# Binder mutations at a phosphoglycerate mutase surface

Target, phosphoglycerate mutase from Alphaproteobacteria: MTQDWYWVRHGPTHAKGMVGWTDLPADLGDTAALARLATYLPAAARVVSSDLTRAATTADAIAAGRLRLPHAPALREMHFGAWEMRHHAEIEAEDRDRIFAFWDQPGDVAPPGGESWNTLRTRVDGWVDAQATPGPLVAVAHFGVILTQVQRALGVTAREAFAHKIDNLSVTHLRRTGTAWQVETINHLP

Starting binder, an 84-residue minibinder: EEEEEEDDDDEEEEKEEALEFLKKLARRVLRYLEDDDDESVFFALRYFFMYAKSKGVPRSEAEDVLKKFFEDNSDDDDTLLLVR

The predicted pose of the binder on its target:
């Protein structure tokens, strides 16, 4: 069985701070970029998104007659818990040791009440692995979510995965054959 | 005269290369700040400090590189707050 996953990072929110599960809208004003994106993606692809508004509305904007699957809460961005919508300097003033551990020890360190990198990987991997239909799938999601899948496909550490940029409205194309993953492109802007 | 020292020149060369690459990573952070993409800023800062740690650059020294880079390339006070 072969699946072609086209991961799309939602349109920009222009928000200050760590957004996570905070449900902010995307700015979808760059209609030329959305049109190029919709044209680039396979016409036969099914389209799924996280249930966060910025992902869902971006998915609607590029659907272009494609089949929309139900929203997938498992594809939400990392939950930043008590750090949501806060500026880094504020968090440093309150808990410098924890935010620096979170920065330089990716894995099990989590924001208070939030998710660690490993928790995020587990829920995204689980949902992705449960998808049984072959062929192309467009998944509109978030920076952290897409990086977990790049990390798995390349077989690299979290540190190496964080070297990649994932721009708004970019496409990361990962191919699954059986249980094996292959990277076709990362962070492509159509 | 002892000639069995680890090569201090190689160690200094590796540190200089790491500091130069940290400036490239700081430029990536600055671009995301200029684009008002704080989610990307956060991931870029994570990579910046993970890279510094992997190369044995002390955290305070890495912070100084970032602060000086932003002072030289940005007048934005919010940028400077990230590295206080």
């Amino acid at each position: 069985m072969t699946q072609d996953w086209y991961w799309v990072r939602h349109g920009p929110t222009h928000a200050k701070g760590m957004v996570g599960w905070t449900d902010l809208p995307a700015d979808l004003g760059d209609t030329a970029a959305l049109a190029r994106l919709a044209t680039y993606l396979p016409a036969a692809a099914r389209v799924v998104s996280s249930d966060l508004t910025r992902a869902a509305t971006t998915a609607d904007a590029i659907a272009a007659g494609r089949l929309r699957l139900p929203h997938a809460p498992a594809l939400r961005e990392m939950h930043f818990g008590a750090w949501e919508m806060r500026h880094h300097a504020e968090i440093e003033a309150e808990d410098r040791d924890r935010i620096f551990a979170f920065w330089d020890q990716p894995g099990d360190v989590a924001p208070p009440g939030g998710e660690s990198w490993n928790t995020l990987r587990t829920r995204v991997d689980g949902w992705v692995d449960a998808q049984a239909t072959p062929g192309p799938l467009v998944a509109v999601a978030h920076f952290g979510v897409i990086l977990t899948q790049v990390q798995r496909a390349l077989g690299v550490t979290a540190r190496e995965a964080f070297a990649h940029k994932i721009d708004n409205l970019s496409v990361t194309h990962l191919r699954r054959t059986g249980t094996a993953w292959q990277v076709e492109t990362i962070n492509h802007l159509p | 005269e002892e000639e069995e020292e680890e090569d201090d020149d190689d160690e200094e060369e590796e540190k200089e290369e790491a500091l130069e690459f940290l400036k490239k990573l700081a430029r990536r952070v600055l671009r995301y700040l200029e684009d008002d993409d704080d989610e990307s800023v956060f991931f870029a800062l994570r990579y910046f400090f993970m890279y510094a740690k992997s190369k044995g650059v002390p955290r305070s020294e890495a912070e100084d590189v970032l602060k000086k880079f932003f002072e030289d390339n940005s007048d934005d006070d919010d940028t400077l707050l990230l590295v206080r």

The site combines a basic patch (target R9, K16 and R54) with aromatic side chains (target F100, F102, W103, F143 and F162), bordered by target H88, D104 and R159. The binder meets it mainly through helix 2 and the preceding loop. All structures and binding effects described here are computed, and none has been measured.

## Helix 2 and its neighbors

The first candidate is D38->E + E39->P + F49->I, all in helix 2. Binder D38 touches target K16 and G17, binder E39 forms salt bridges with target R9 and R54, and binder F49 rests against target F100 and W103. The result is a predicted loss. Although E38 reaches target H88 and I49 keeps its partners, proline gives up both salt bridges, a likely cost in this basic patch.

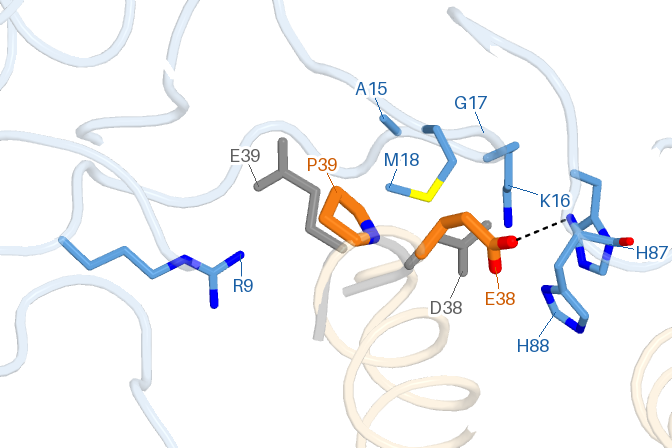
D38->E and E39->P near target R9, K16, G17 and H88, with old side chains gray, new ones orange and target residues blue. The close-ups each come from a single predicted structure, whose polar contacts are dashed; the text counts only contacts that most of the models share.

F43->I + M50->L alters binder residues that touch target F143, G144 and F162, and target D104, P106, R159 and F162, respectively. Predicted binding is about unchanged. I43 contacts target F143 and L147, while L50 keeps the methionine's partners, suggesting that other hydrophobic shapes can fit.

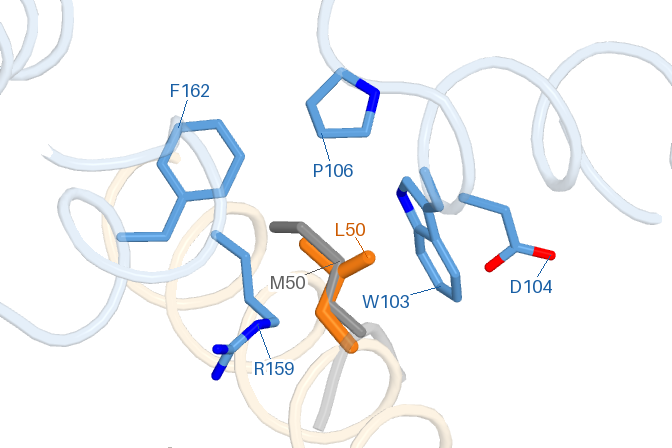
M50->L beside target D104, P106, R159 and F162.

In D38->S + Y47->H, the aspartate hydrogen-bonds to the target G17 backbone, and the tyrosine lies against target R159, F162 and A163. A predicted gain makes this the running best. S38 bonds to the backbone of both target A15 and G17, and H47 retains the tyrosine's contacts. A small hydroxyl may suit this loop, though neither mutation is isolated.

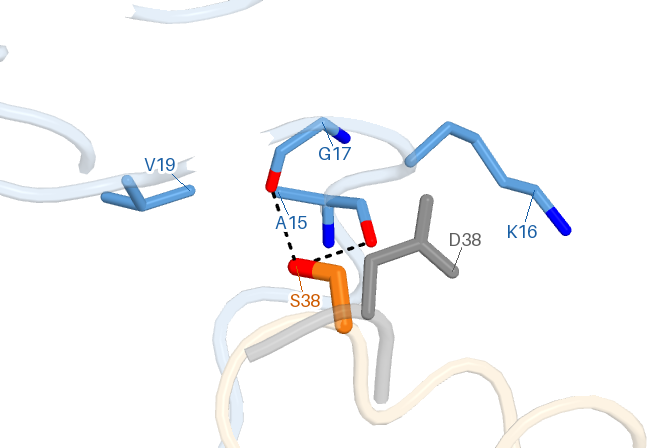
D38->S beside target A15, K16 and G17.

Next comes S40->A + R46->M + K53->R. Binder S40 hydrogen-bonds to target R9, binder R46 touches target F102, W103 and F162, and binder K53 meets target D104. This brings a predicted gain, and all three carry forward. A40 and M46 give up hydrogen bonds, but M46 adds target P106 and R53 bonds to target Q105. An uncharged chain at 46 plausibly suits its aromatic surroundings.

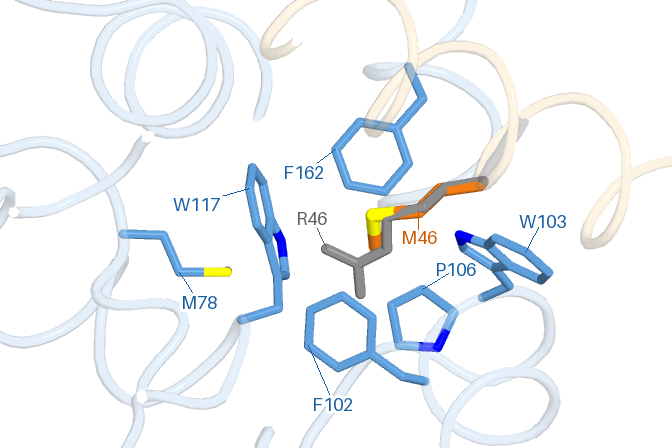
R46->M among target F102, W103, P106 and F162.

F42->V + E63->M replaces a ring touching target M18, F80, W83, F102 and W103, and a helix 3 glutamate that pairs with target R96 but lies near target E92. The pair joins the running best with a predicted gain. V42 retains target M18, F80 and F102, while M63 meets target F100 and W103. Relief of crowding or of charge repulsion could each contribute.

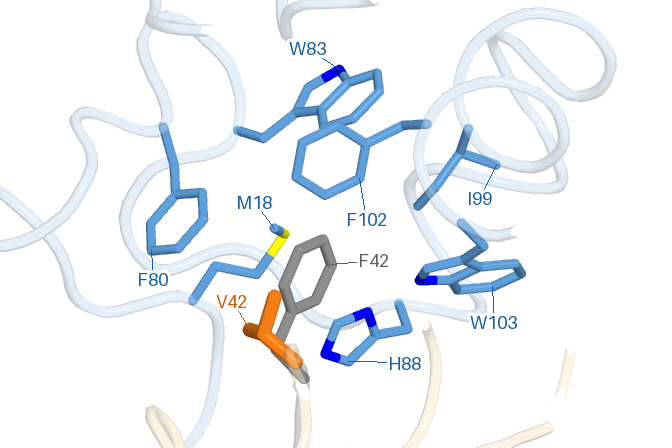
F42->V near target M18, F80, F102 and W103.

## The W103 face and its edges

F49->S + R59->W + V83->F follows. Binder F49 covers target F100, W103 and D104; binder R59, in helix 3, touches target F100 and pairs with target D104; binder V83, in helix 4, has no stable partner. No clear change is predicted, so the running best stands. S49 bonds to the target D104 backbone, W59 meets target F100 and W103, and F83 reaches target H88. These additions may offset the missing ring and salt bridge.

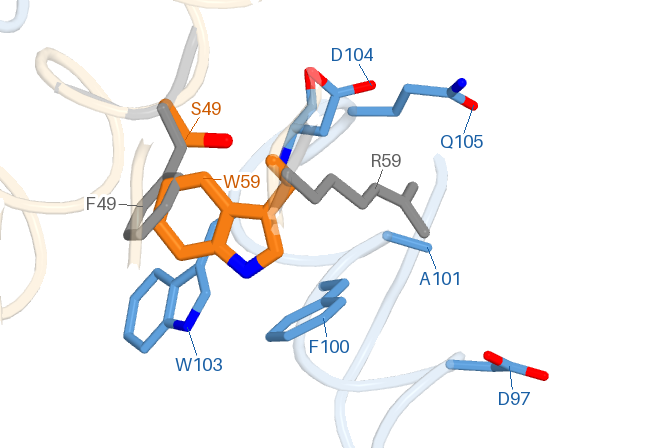
R59->W and F49->S around target F100, W103 and D104.

M50->S + R59->N changes the same arginine and a methionine spanning target D104, P106, A158, R159 and F162. The prediction stays level, and neither is kept. S50 loses target A158 and F162, while N59 hydrogen-bonds to target D104. Bulk at 50 appears dispensable.

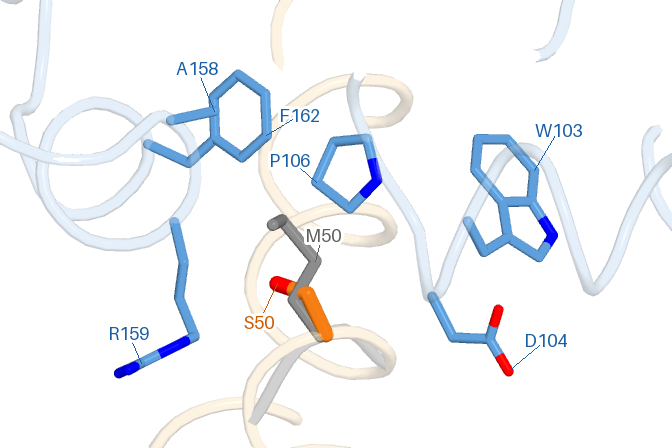
M50->S near target D104, P106, R159 and F162.

For A40->G + L45->M, the alanine touches target F143 and the leucine target H88 and W103. Neither a gain nor a loss is predicted, leaving the running best in place. G40 only grazes target F143 and M45 retains just target W103, so the lost contacts may matter little.

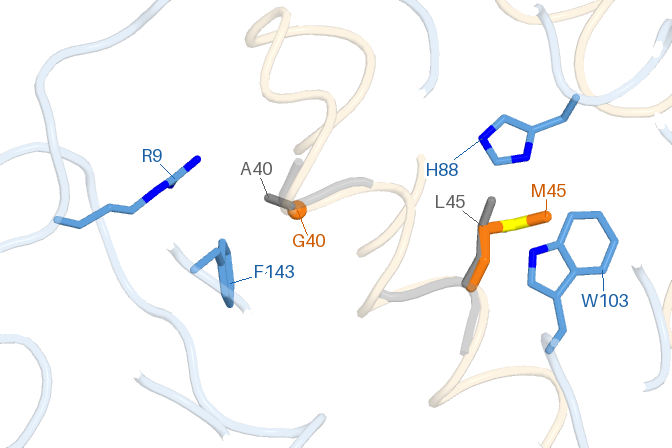
L45->M and A40->G with target H88, W103 and F143.

L45->M + M50->S + L82->F combines two of those mutations with one in helix 4, where the leucine skims target H88 and A89. Here there is a predicted gain, and all three are retained. M45 touches target H88 and W103, and S50 target D104, P106 and R159. F82 lies against target H87 and H88 and makes backbone hydrogen bonds with target H88 and A89. Since the other two appeared in neutral candidates, F82 is a plausible contributor, but it is never tested alone.

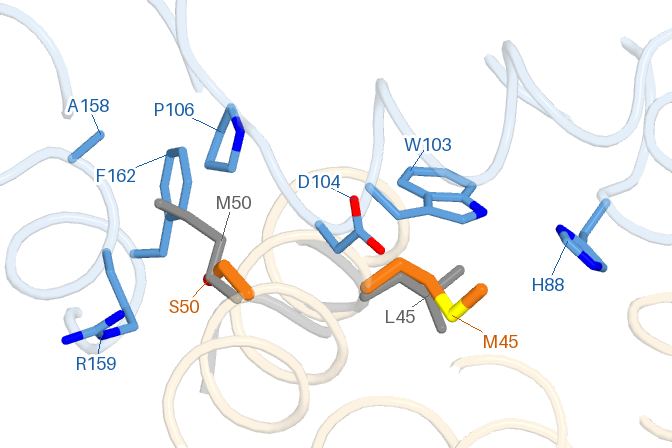
M50->S and L45->M near target H88, W103, D104 and R159.

## The basic patch and the F162 flank

D37->W + H47->D replaces a loop aspartate paired with target R9 and a histidine touching target F162 and A163. A predicted loss follows. W37 lies against target K16 and G17, binder D36 switches from target K16 to R9, and D47 keeps only target F162. The rearranged loop or a charge beside an aromatic ring could be responsible.

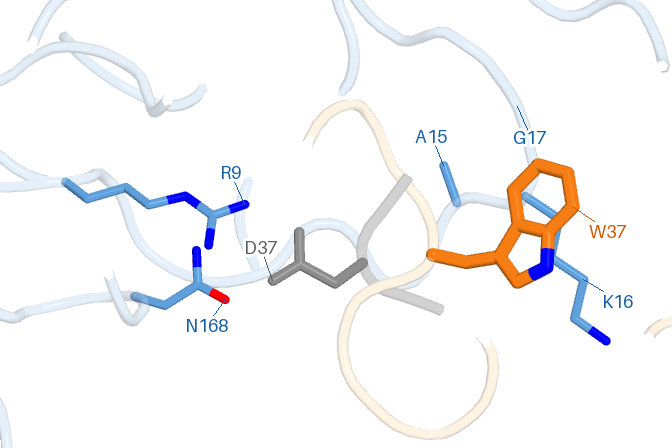
D37->W near target R9, K16 and G17.

H47->W + S50->Y + L81->F enlarges that histidine, the serine facing target D104, P106 and R159, and a helix 4 leucine grazing target H87 and A89. This yields a predicted loss. W47 keeps its partners, Y50 adds target A158, and F81 remains peripheral. Binder V42 loses target W103, and binder M45 and M63 lose target H88, so the larger rings may shift the binder's seating.

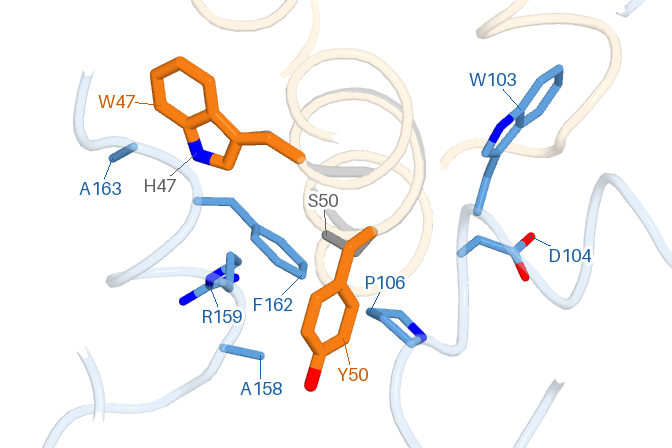
S50->Y and H47->W near target P106, R159, F162 and A163.

In F43->L + M45->E + F49->Y, binder F43 touches target E77, W117, F143, G144, L147 and F162. Binder M45 meets target H88 and W103, and binder F49 target F100, W103 and D104. The candidate shows a predicted loss. L43 drops target E77, W117 and G144, E45 hydrogen-bonds to both of the methionine's partners, and Y49 preserves its contacts. Because isoleucine at 43 was tolerated earlier, the cost may lie in partly burying a charge at 45.

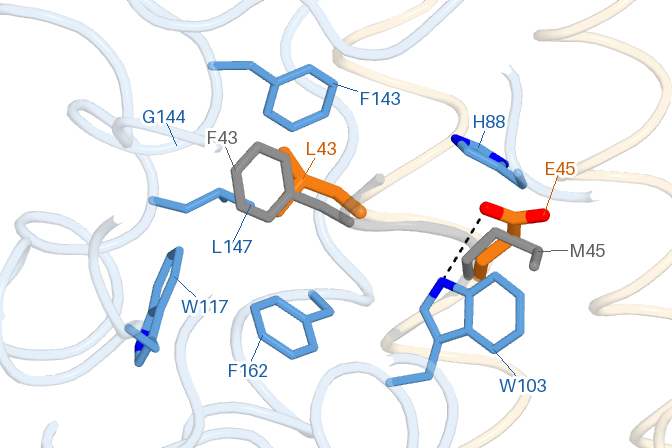
F43->L and M45->E among target H88, W103, F143 and F162.

## The periphery

R28->Q + L33->V + S54->A concerns light contacts: in helix 1, binder R28 with target F162 through K165 and binder L33 with target K16; in helix 2, binder S54 with target R159. Predicted binding holds steady, and the running best is unchanged. Q28 hydrogen-bonds to target K165, V33 has no lasting partner, and A54 remains marginal. These positions seem to contribute little.

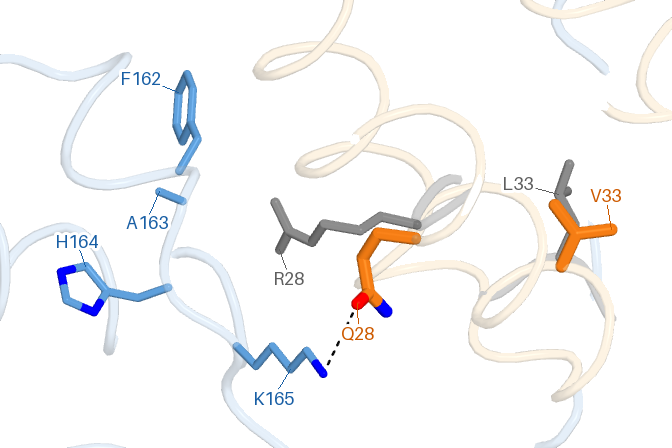
R28->Q and L33->V with target F162, A163, H164 and K165.

R28->Q + H47->G + R59->L again changes the peripheral arginine, along with the histidine on target F162 and A163 and the arginine at target F100 and D104. The outcome is a predicted loss. Q28 touches target K165, G47 scarcely reaches target F162, and L59 keeps only target F100. Earlier neutral candidates included Q28 or lacked the salt bridge at 59, which points tentatively to glycine, with its lost packing and low helix propensity.

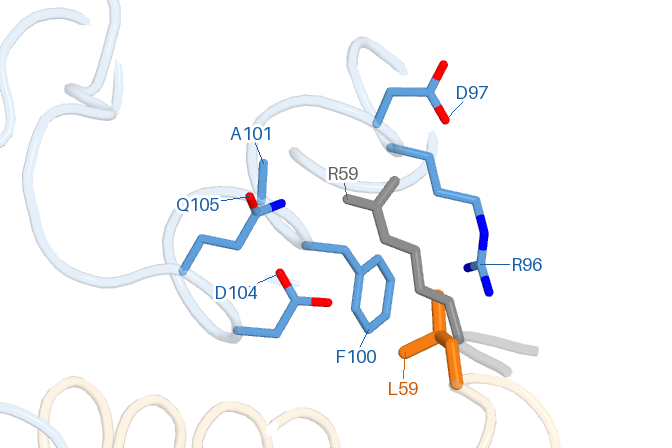
R59->L near target R96, F100 and D104.

D36->Q + F49->I changes the ring over target F100, W103 and D104, and a loop aspartate that touches target H14, bonds to the target A15 backbone and pairs with target K16. It gives a predicted loss. Both new residues keep their neighbors, but Q36 cannot form the salt bridge, which binder D78 takes up. The missing charge may matter, although isoleucine at 49 also featured in an earlier loss.

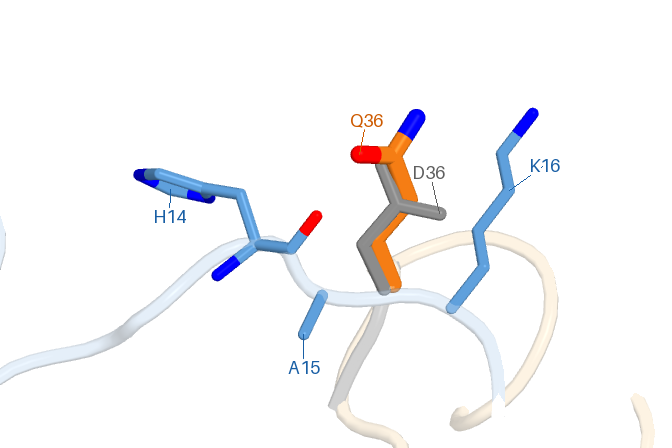
D36->Q beside target H14, A15 and K16.

## What the target favors

The best design carries D38->S + S40->A + F42->V + L45->M + R46->M + Y47->H + M50->S + K53->R + E63->M + L82->F. Its interface is modelled with confidence, and its predicted gain over the start is large.

Final binder: EEEEEEDDDDEEEEKEEALEFLKKLARRVLRYLEDDDSEAVVFAMMHFFSYARSKGVPRSEAMDVLKKFFEDNSDDDDTLLFVR

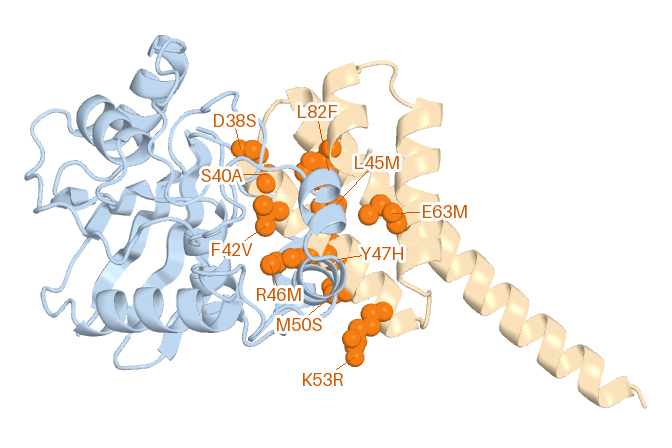
The final complex, with the target pale blue, the binder pale orange and side chains that differ from the start as orange spheres.

Because mutations were tested in groups, preferences at single positions remain inferences. The predictions favor acidic binder residues at 36, 37 and 39 facing target K16, R9 and R54, with serine at 38 against the target loop's backbone. They favor a hydrophobic center along helix 2: V42 at target M18 and F80, F43 at target F143, and M45, M46 and F49 around target W103. At the edges, the favored binder has a modest ring at 47 against target F162, arginine at 53 near target D104, methionine at 63 on target F100, and phenylalanine at 82 beside target H87 and H88.

Predicted losses accompany removing the acids at 36, 37 or 39, introducing acids at 45 or 47, placing glycine at 47 or isoleucine at 49, and enlarging 47 and 50 together. New contacts alone do not ensure a predicted gain.